# Mutational analysis of a minibinder against a Parabacteroides Rieske domain-containing protein

The target was a Rieske domain-containing protein from Parabacteroides.

Target sequence: MDKIRRIFPLLILFTLLSCADTIETRIPYRIVSLELDLTYQDKALNAIQAYKIYTQANIDQDREQTGFGGVLVYHGLSSNGTGAFFAFDAACPHEASANVIVEVDESAVYAICPKCGSKFELLNGIGNPVEGPCAEEKQALKQYVVDTNGNKIYIHN

Starting binder sequence: DFKESREFLREIEKNERRTIRVGEEAIEEAKKDPQSPEFKMKFHLFTLMVMSYVNNLILLEELVMREMMEEMQQ

In silico complex, binder last:
Amino acid sequence: MDKIRRIFPLLILFTLLSCADTIETRIPYRIVSLELDLTYQDKALNAIQAYKIYTQANIDQDREQTGFGGVLVYHGLSSNGTGAFFAFDAACPHEASANVIVEVDESAVYAICPKCGSKFELLNGIGNPVEGPCAEEKQALKQYVVDTNGNKIYIHN
Amino acid sequence: DFKESREFLREIEKNERRTIRVGEEAIEEAKKDPQSPEFKMKFHLFTLMVMSYVNNLILLEELVMREMMEEMQQ
Repeated sequence: MDKIRRIFPLLILFTLLSCADTIETRIPYRIVSLELDLTYQDKALNAIQAYKIYTQANIDQDREQTGFGGVLVYHGLSSNGTGAFFAFDAACPHEASANVIVEVDESAVYAICPKCGSKFELLNGIGNPVEGPCAEEKQALKQYVVDTNGNKIYIHN
Repeated sequence: DFKESREFLREIEKNERRTIRVGEEAIEEAKKDPQSPEFKMKFHLFTLMVMSYVNNLILLEELVMREMMEEMQQ
């Protein structure tokens, strides 16, 4: 009986450690605030599988913010099979460096880290890892909120 | 006239060419071994790209219909 009472506090501590591991991301928080115009400067995004990576070097407005490594905007498919816009931090979660950003491959379905080779599926809007160190670590691309209003797209965190 | 539709069509032609090439690569993997992980991965990729292309055709039809309606409202 006394040994059971000593084990119970250890079991509680073990479960608390598990919860802490499930919410941590390697990509640090940086403000994301972008406005896109699908009828104007961003109209190339209108096709399914179209994409663009936005960095502070290639945005038009002083108050727009592009997160940690940049923002990868992707025109993919929602779960109901219709077009939807998705946004991810462009930084590789394994490398966790603002200077190591993913590149979209020739198929325009995958993003690939040029340094560690991690591969992520983009079309479903999840950014889930399918190959490489991020797949072993279960690290997806960091997602951002996308709000659509007519031909305007707002991306934020 | 129909400028937006023609621009969009040119854009999705790139996706069509990519899809065909991946389909050809999947056929080559199937010739080697249709049960291989390599074939299964290429065929999955091909299926995703076909889904994307079908959705782009739907978007093209919507764009053509919109531009046609705009011409009729002269």

All structures and outcomes described here were computed, and none was measured.

## 1. E11D+M41R

With E11D+M41R in the binder, the complex was predicted to be less stable than with the starting design. On binder helix 1, Glu11 only grazed target Ala47, as did the shorter Asp11. On helix 2, neither Met41 nor Arg41 held a steady contact with the target. The contacts did not explain the decline, and the starting design remained the best design so far.

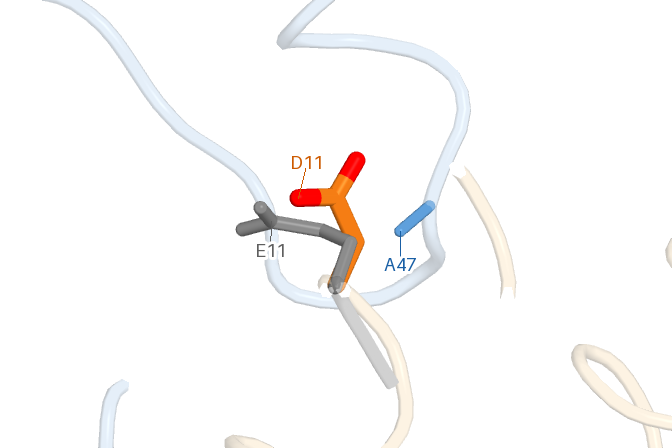
E11D beside target Ala47, with the old side chain in gray, the new one in orange and the target in blue. The close-ups each come from a single predicted structure, whose polar contacts are dashed; the description keeps to bonds found in a majority of the models.

## 2. L48H+M49S

The L48H+M49S change seemed to hurt predicted binding severely. Leu48 and Met49, on binder helix 2, had rested against target Leu123 and Ser107, respectively, whereas the variant could not be placed reliably on the target. Exchanging two hydrophobic side chains for polar ones probably removed useful nonpolar surface, although their effects were not separated. Neither mutation was kept.

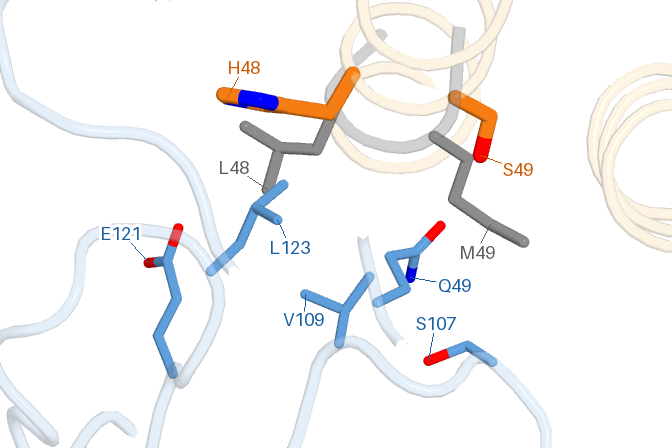
L48H+M49S laid onto the earlier pose, near target Gln49, Ser107 and Leu123.

## 3. R21M+L45F

R21M+L45F was predicted to make the design bind far worse, and it was discarded. Binder Arg21 had formed a salt bridge with target Glu106, and binder Leu45 had nestled against target Ser107, Val109 and Tyr110. No dependable binding mode emerged for the variant. Methionine could not supply the charge, and the rigid phenyl ring may have fitted poorly where leucine had sat.

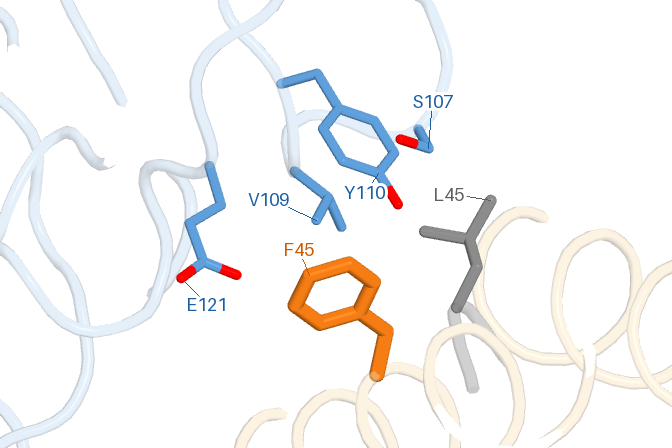
L45F with target Ser107, Val109, Tyr110 and Glu121.

## 4. E7Q+N55H+N56A

In the modelled complex, E7Q+N55H+N56A was a strongly affinity-reducing change. Binder Glu7 had paired with target Lys43, and binder Asn55 had lain against target Leu77. Binder Asn56 had contacted target Ala47 and Ile48, hydrogen-bonding to the backbone of the latter. The variant adopted a different pose, in which Gln7 and Ala56 made no lasting contact and His55 met target Asn46. Losing several contacts together plausibly undermined the original orientation, and the starting design was retained.

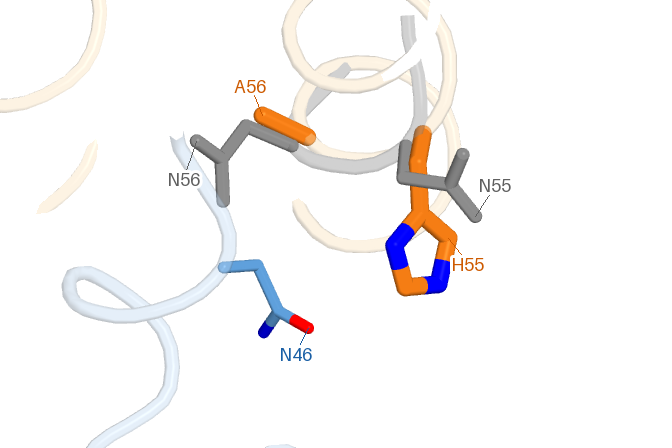
N55H+N56A near target Asn46, with the old binder laid onto the new pose.

## 5. F8H+S52G+N56E

Under F8H+S52G+N56E, predicted affinity fell sharply. Binder Phe8 had covered target Asn46 and Ala47, binder Ser52 had hydrogen-bonded to target Gln49, and binder Asn56 had engaged the backbone of target Ile48. The variant had no well-defined pose and was dropped. Placing a carboxylate at position 56, beside nonpolar target side chains, was one possible cause, but the simultaneous mutations prevented a firm assignment.

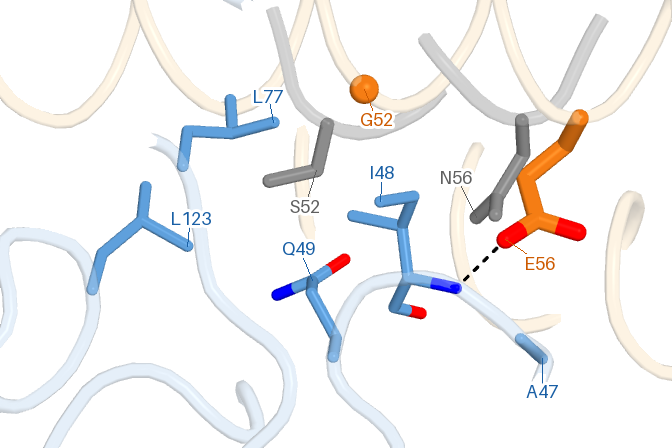
S52G+N56E with target Ala47, Ile48, Gln49, Leu77 and Leu123.

## 6. S52D+L59F

Once the binder acquired S52D+L59F, the complex was expected to be much less stable. The small binder Ser52 had fitted against target Gln49, and binder Leu59 against target Ile48. The variant's placement was uncertain. Aspartate may have brought too much bulk and charge to a close approach between the proteins, and phenylalanine may have disturbed the aliphatic packing at position 59. Both mutations were set aside.

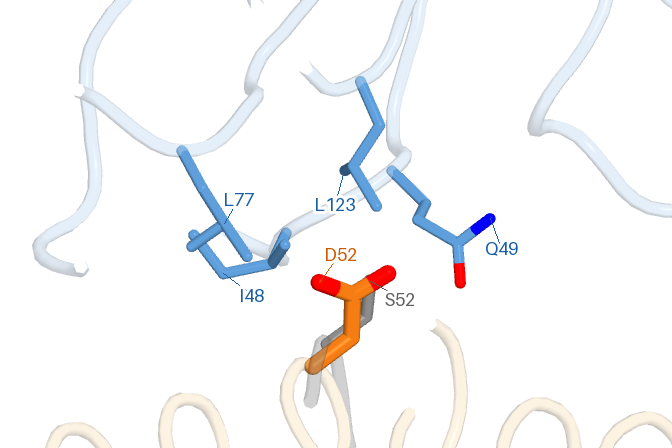
S52D laid onto the earlier pose, among target Ile48, Gln49, Leu77 and Leu123.

## 7. L45M+T47I+N56E

The L45M+T47I+N56E change appeared very harmful to computed binding and was not adopted. Binder Thr47 had made no steady target contact, whereas Leu45 had met the target patch around Val109 and Asn56 the target loop at Ala47 and Ile48. No reliable complex was obtained. Glu56 was shared with variant 5, which added to the suspicion that a negative charge suited this loop poorly, without isolating it.

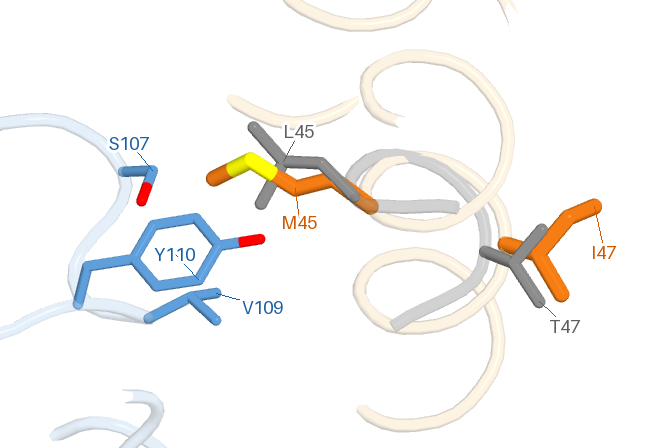
L45M+T47I laid onto the earlier pose, with target Ser107, Val109 and Tyr110.

## 8. R21M+L45V

With R21M+L45V, the design was predicted to bind about as well as before. Binder Met21 lost the salt bridge to target Glu106, and binder Val45 kept target Val109 and Tyr110 but no longer reached Ser107. The salt bridge therefore seemed dispensable. Variant 3 differed from this one only in having Phe45, which implicated the aromatic ring in that large decline. The starting design remained the best design so far.

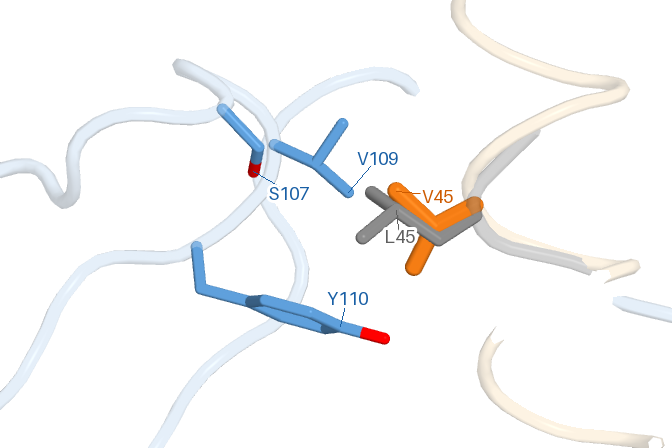
L45V with target Ser107, Val109 and Tyr110, the old binder laid onto the new pose.

## 9. L45F+L48Y+N56Q

For the binder in complex with the target, L45F+L48Y+N56Q was computed to reduce affinity greatly. Binder Leu45, Leu48 and Asn56 had contacted the target around Val109, Leu123 and Ile48, respectively. With all three enlarged, no trustworthy pose was found. Phe45 was already suspect, and a second ring one helical turn away may have worsened the crowding. The contribution of Gln56 could not be judged, and the variant was rejected.

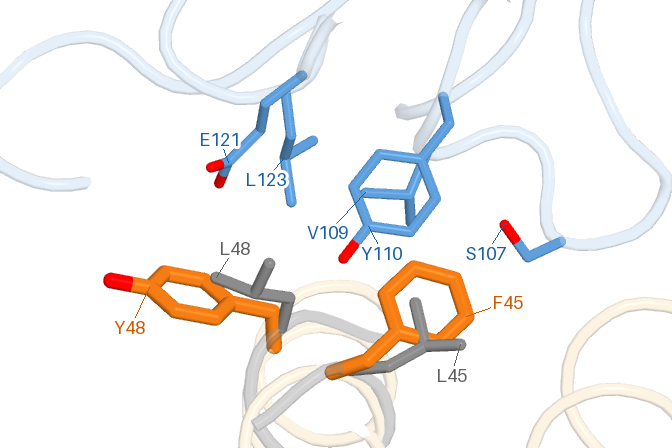
L45F+L48Y laid onto the earlier pose, near target Val109, Tyr110, Glu121 and Leu123.

## 10. N56E+L59E

Under N56E+L59E, modelled affinity moved steeply downward. Binder Asn56 and Leu59 had both leaned on target Ile48, and the variant could not be positioned with confidence. Two neighbouring carboxylates would be costly to strip of water against an isoleucine, a likely explanation that agreed with the other Glu56 variants. The starting design was again retained.

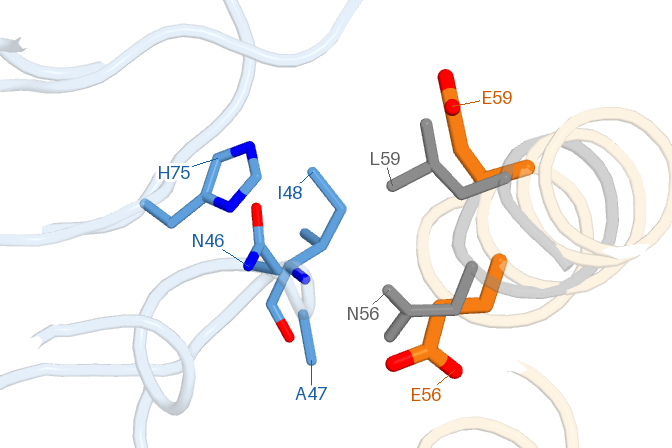
N56E+L59E laid onto the earlier pose, with target Asn46, Ala47, Ile48 and His75.

## 11. S52I+N55T+N56W

With S52I+N55T+N56W, the complex was predicted to be far less stable. Binder Ser52, Asn55 and Asn56 had formed a compact polar cluster against target Ala47, Ile48, Gln49 and Leu77. The variant yielded no credible binding mode and was abandoned. Isoleucine and tryptophan may have been too large to let helix 2 approach, and the β-branched residues at 52 and 55 may also have strained the helix.

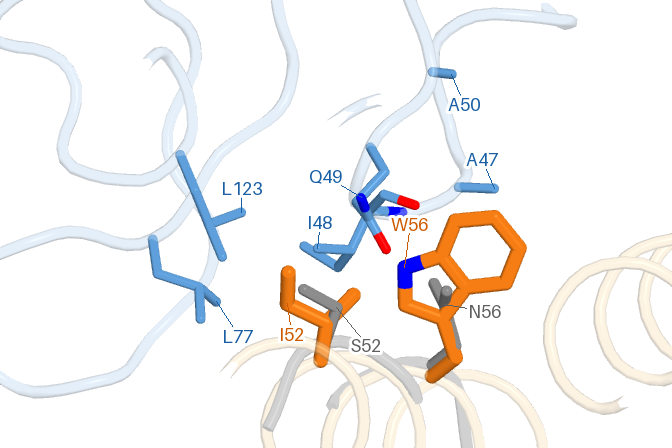
S52I+N56W laid onto the earlier pose, near target Ala47, Ile48, Gln49 and Leu77.

## 12. V22M+M41R

The V22M+M41R change seemed to help predicted binding. Neither original binder residue had engaged the target steadily. Met22 now brushed target Val109 and Tyr110, while Arg41 lay against target Glu121 and Val130, a mixed surface suited to a long aliphatic stem with a positive tip. Binder Arg18 gained packing against target Ser107 and Ala108, and binder Leu45 against target Leu123. The salt bridges of binder Glu7 and Arg21 disappeared, as did the contact of binder Phe8 with target Asn46.

Arg41 had found no partner in variant 1, so any benefit apparently depended on the accompanying sequence. Both mutations were carried forward in the new best design so far.

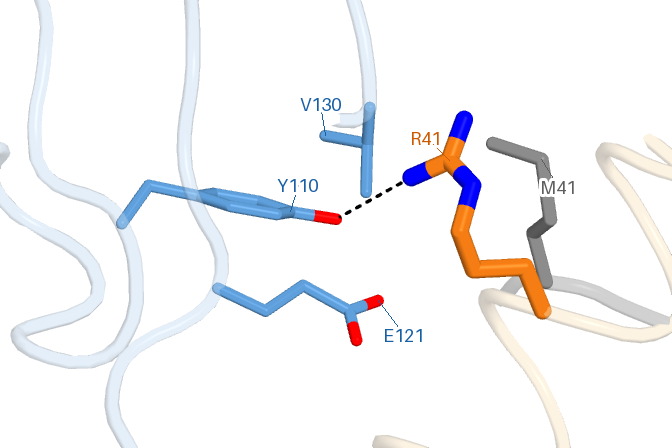
M41R with target Tyr110, Glu121 and Val130, the old binder laid onto the new pose.

## 13. R18S+L48I+M51Q

Added to variant 12, R18S+L48I+M51Q was predicted to make the design bind much worse. Binder Arg18 had hydrogen-bonded to the backbone of target Glu106 and touched Ser107 and Ala108, but Ser18 reached only Ser107. Binder Ile48 kept target Leu123 and lost Leu77. Binder Met51 had rested on target Gly81, whereas Gln51 merely skimmed it and Leu77. Contacts thinned at every mutated position, suggesting a cumulative loss, and variant 12 was retained.

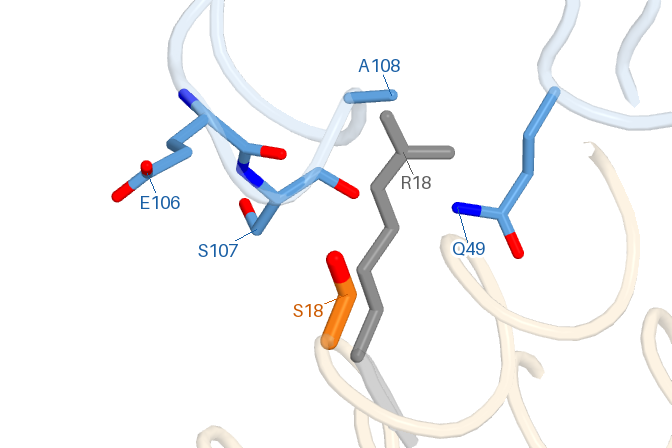
R18S with target Gln49, Glu106, Ser107 and Ala108.

## 14. N15F+S52G+N56Q

Relative to variant 12, N15F+S52G+N56Q was an affinity-enhancing change in the predictions. Binder Asn15 had scarcely reached target Gln49, but Phe15 packed against both Ile48 and Gln49. Binder Gly52 gave up the hydrogen bond to target Gln49 and lightly touched Leu77 and Gly81. Binder Gln56 stayed against target Ile48 without the backbone hydrogen bond.

Elsewhere, binder Arg18 gained a hydrogen bond to target Gln49, and binder Met22 and Leu45 settled against target Val109 and Glu121, respectively. Binder Phe8, Arg18 and Leu45 lost their respective contacts with target Ala47, Ala108 and Val109.

The broad phenyl ring and the new bond from Arg18 plausibly outweighed the losses, although no mutation was isolated. Gly52 and Gln56, previously seen in poor variants, were evidently acceptable in this setting. This variant became the best design so far.

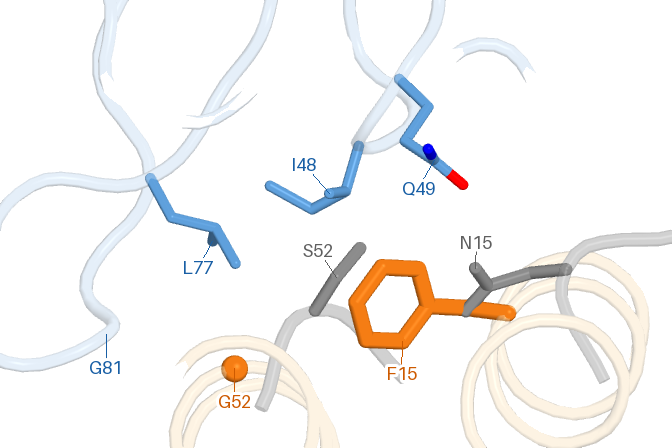
N15F+S52G with target Ile48, Gln49, Leu77 and Gly81.

## 15. F15T+G52L+N55S

Under F15T+G52L+N55S, computed affinity dropped far below that of variant 14, and no reliable pose remained. Threonine removed the binder ring that had covered target Ile48 and Gln49. Serine shortened binder Asn55, which had hydrogen-bonded to the backbone of target Asn80 and Gly81. Leu52 may also have crowded the interface, as suspected for aspartate and isoleucine there. None of these mutations was kept.

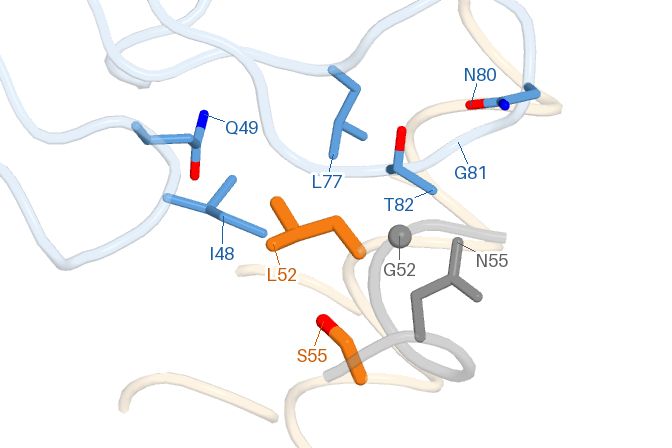
G52L+N55S near target Gln49, Leu77, Asn80 and Gly81.

## 16. R18Q+M22Y

With R18Q+M22Y, the complex was expected to be less stable than that of variant 14. Binder Gln18 preserved the hydrogen bond to target Gln49 but bonded to the backbone of Ser107 instead of Glu106. Binder Tyr22 contacted target Tyr110 as well as Val109. Binder Leu48 gained target Asn124, while binder Glu11 lost target Ala47. These contacts did not clearly explain the decline, though arginine's charge may have been useful near the acidic Glu106. The variant was not adopted.

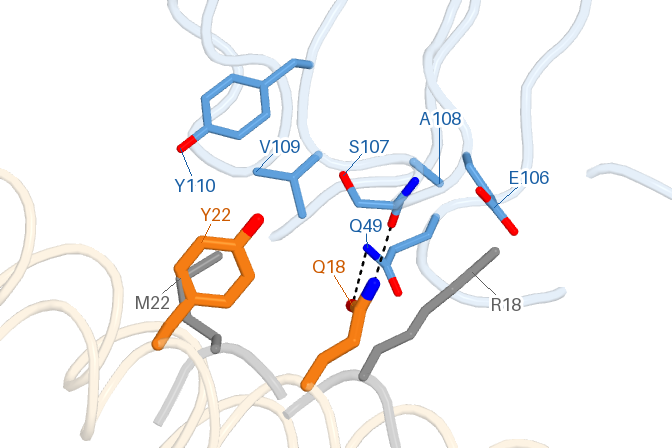
R18Q+M22Y near target Gln49, Glu106, Ser107, Val109 and Tyr110.

## 17. E16R+R21K

The E16R+R21K change seemed to do essentially nothing to predicted binding. Neither position on binder helix 1 held a steady target contact before or after mutation, which probably explained why even a charge reversal was tolerated. Variant 14 was retained.

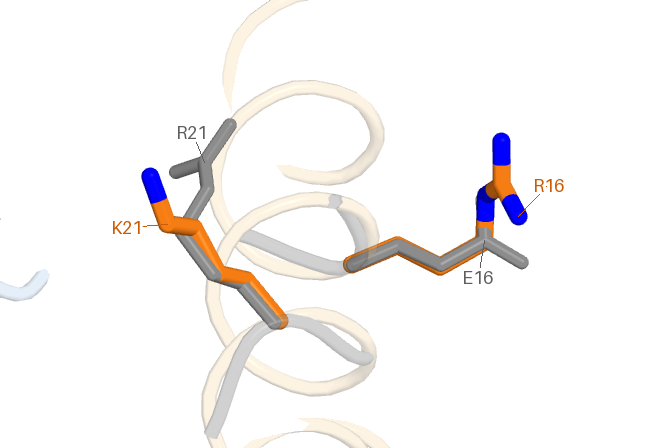
E16R+R21K on the binder, with no target residue close enough to be drawn.

## Final design and preferences of the target

The best design overall was variant 14, which differed from the start by N15F+V22M+M41R+S52G+N56Q. It was predicted to bind far better than the starting design, and its interface was modelled with confidence.

Final binder sequence: DFKESREFLREIEKFERRTIRMGEEAIEEAKKDPQSPEFKRKFHLFTLMVMGYVNQLILLEELVMREMMEEMQQ

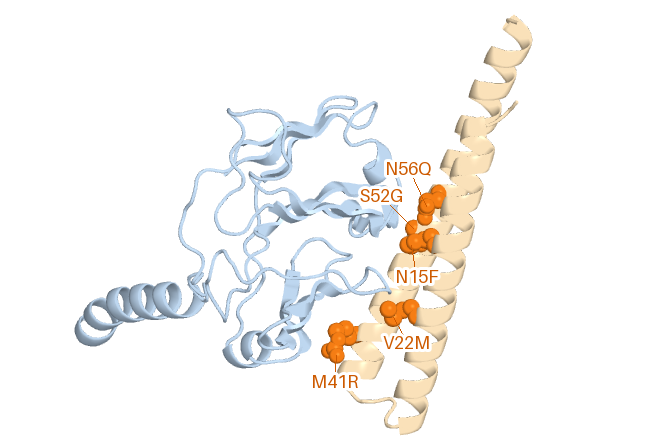
The final complex, with the target in pale blue, the binder in pale orange and side chains that differ from the start as orange spheres.

On binder helix 2, the predictions favored flexible hydrophobic side chains, Leu45, Leu48 and Met49, gathered around target Leu123, with Leu48 also reaching target Leu77 and Ser79. They also favored a very small residue at 52 and neutral amides at 55 and 56, where Asn55 bonded to the backbone of target Asn80 and Gly81, and Gln56 met target Ile48. The long Arg41 extended the interface to target Val130.

On binder helix 1, the favored arrangement placed an aromatic ring at 15 over target Ile48 and Gln49, and methionine at 22 against target Val109. Arginine at 18 hydrogen-bonded to target Gln49 and the Glu106 backbone, and Glu11 rested on target Ala47. The original salt bridges from binder positions 7 and 21 appeared expendable.

The predictions disfavored binders with phenylalanine at 45, polar residues at 48 and 49, anything larger than serine at 52, glutamate at 56 or 59, or a shorter side chain at 18. Because every variant combined mutations, these preferences were largely inferred from combinations.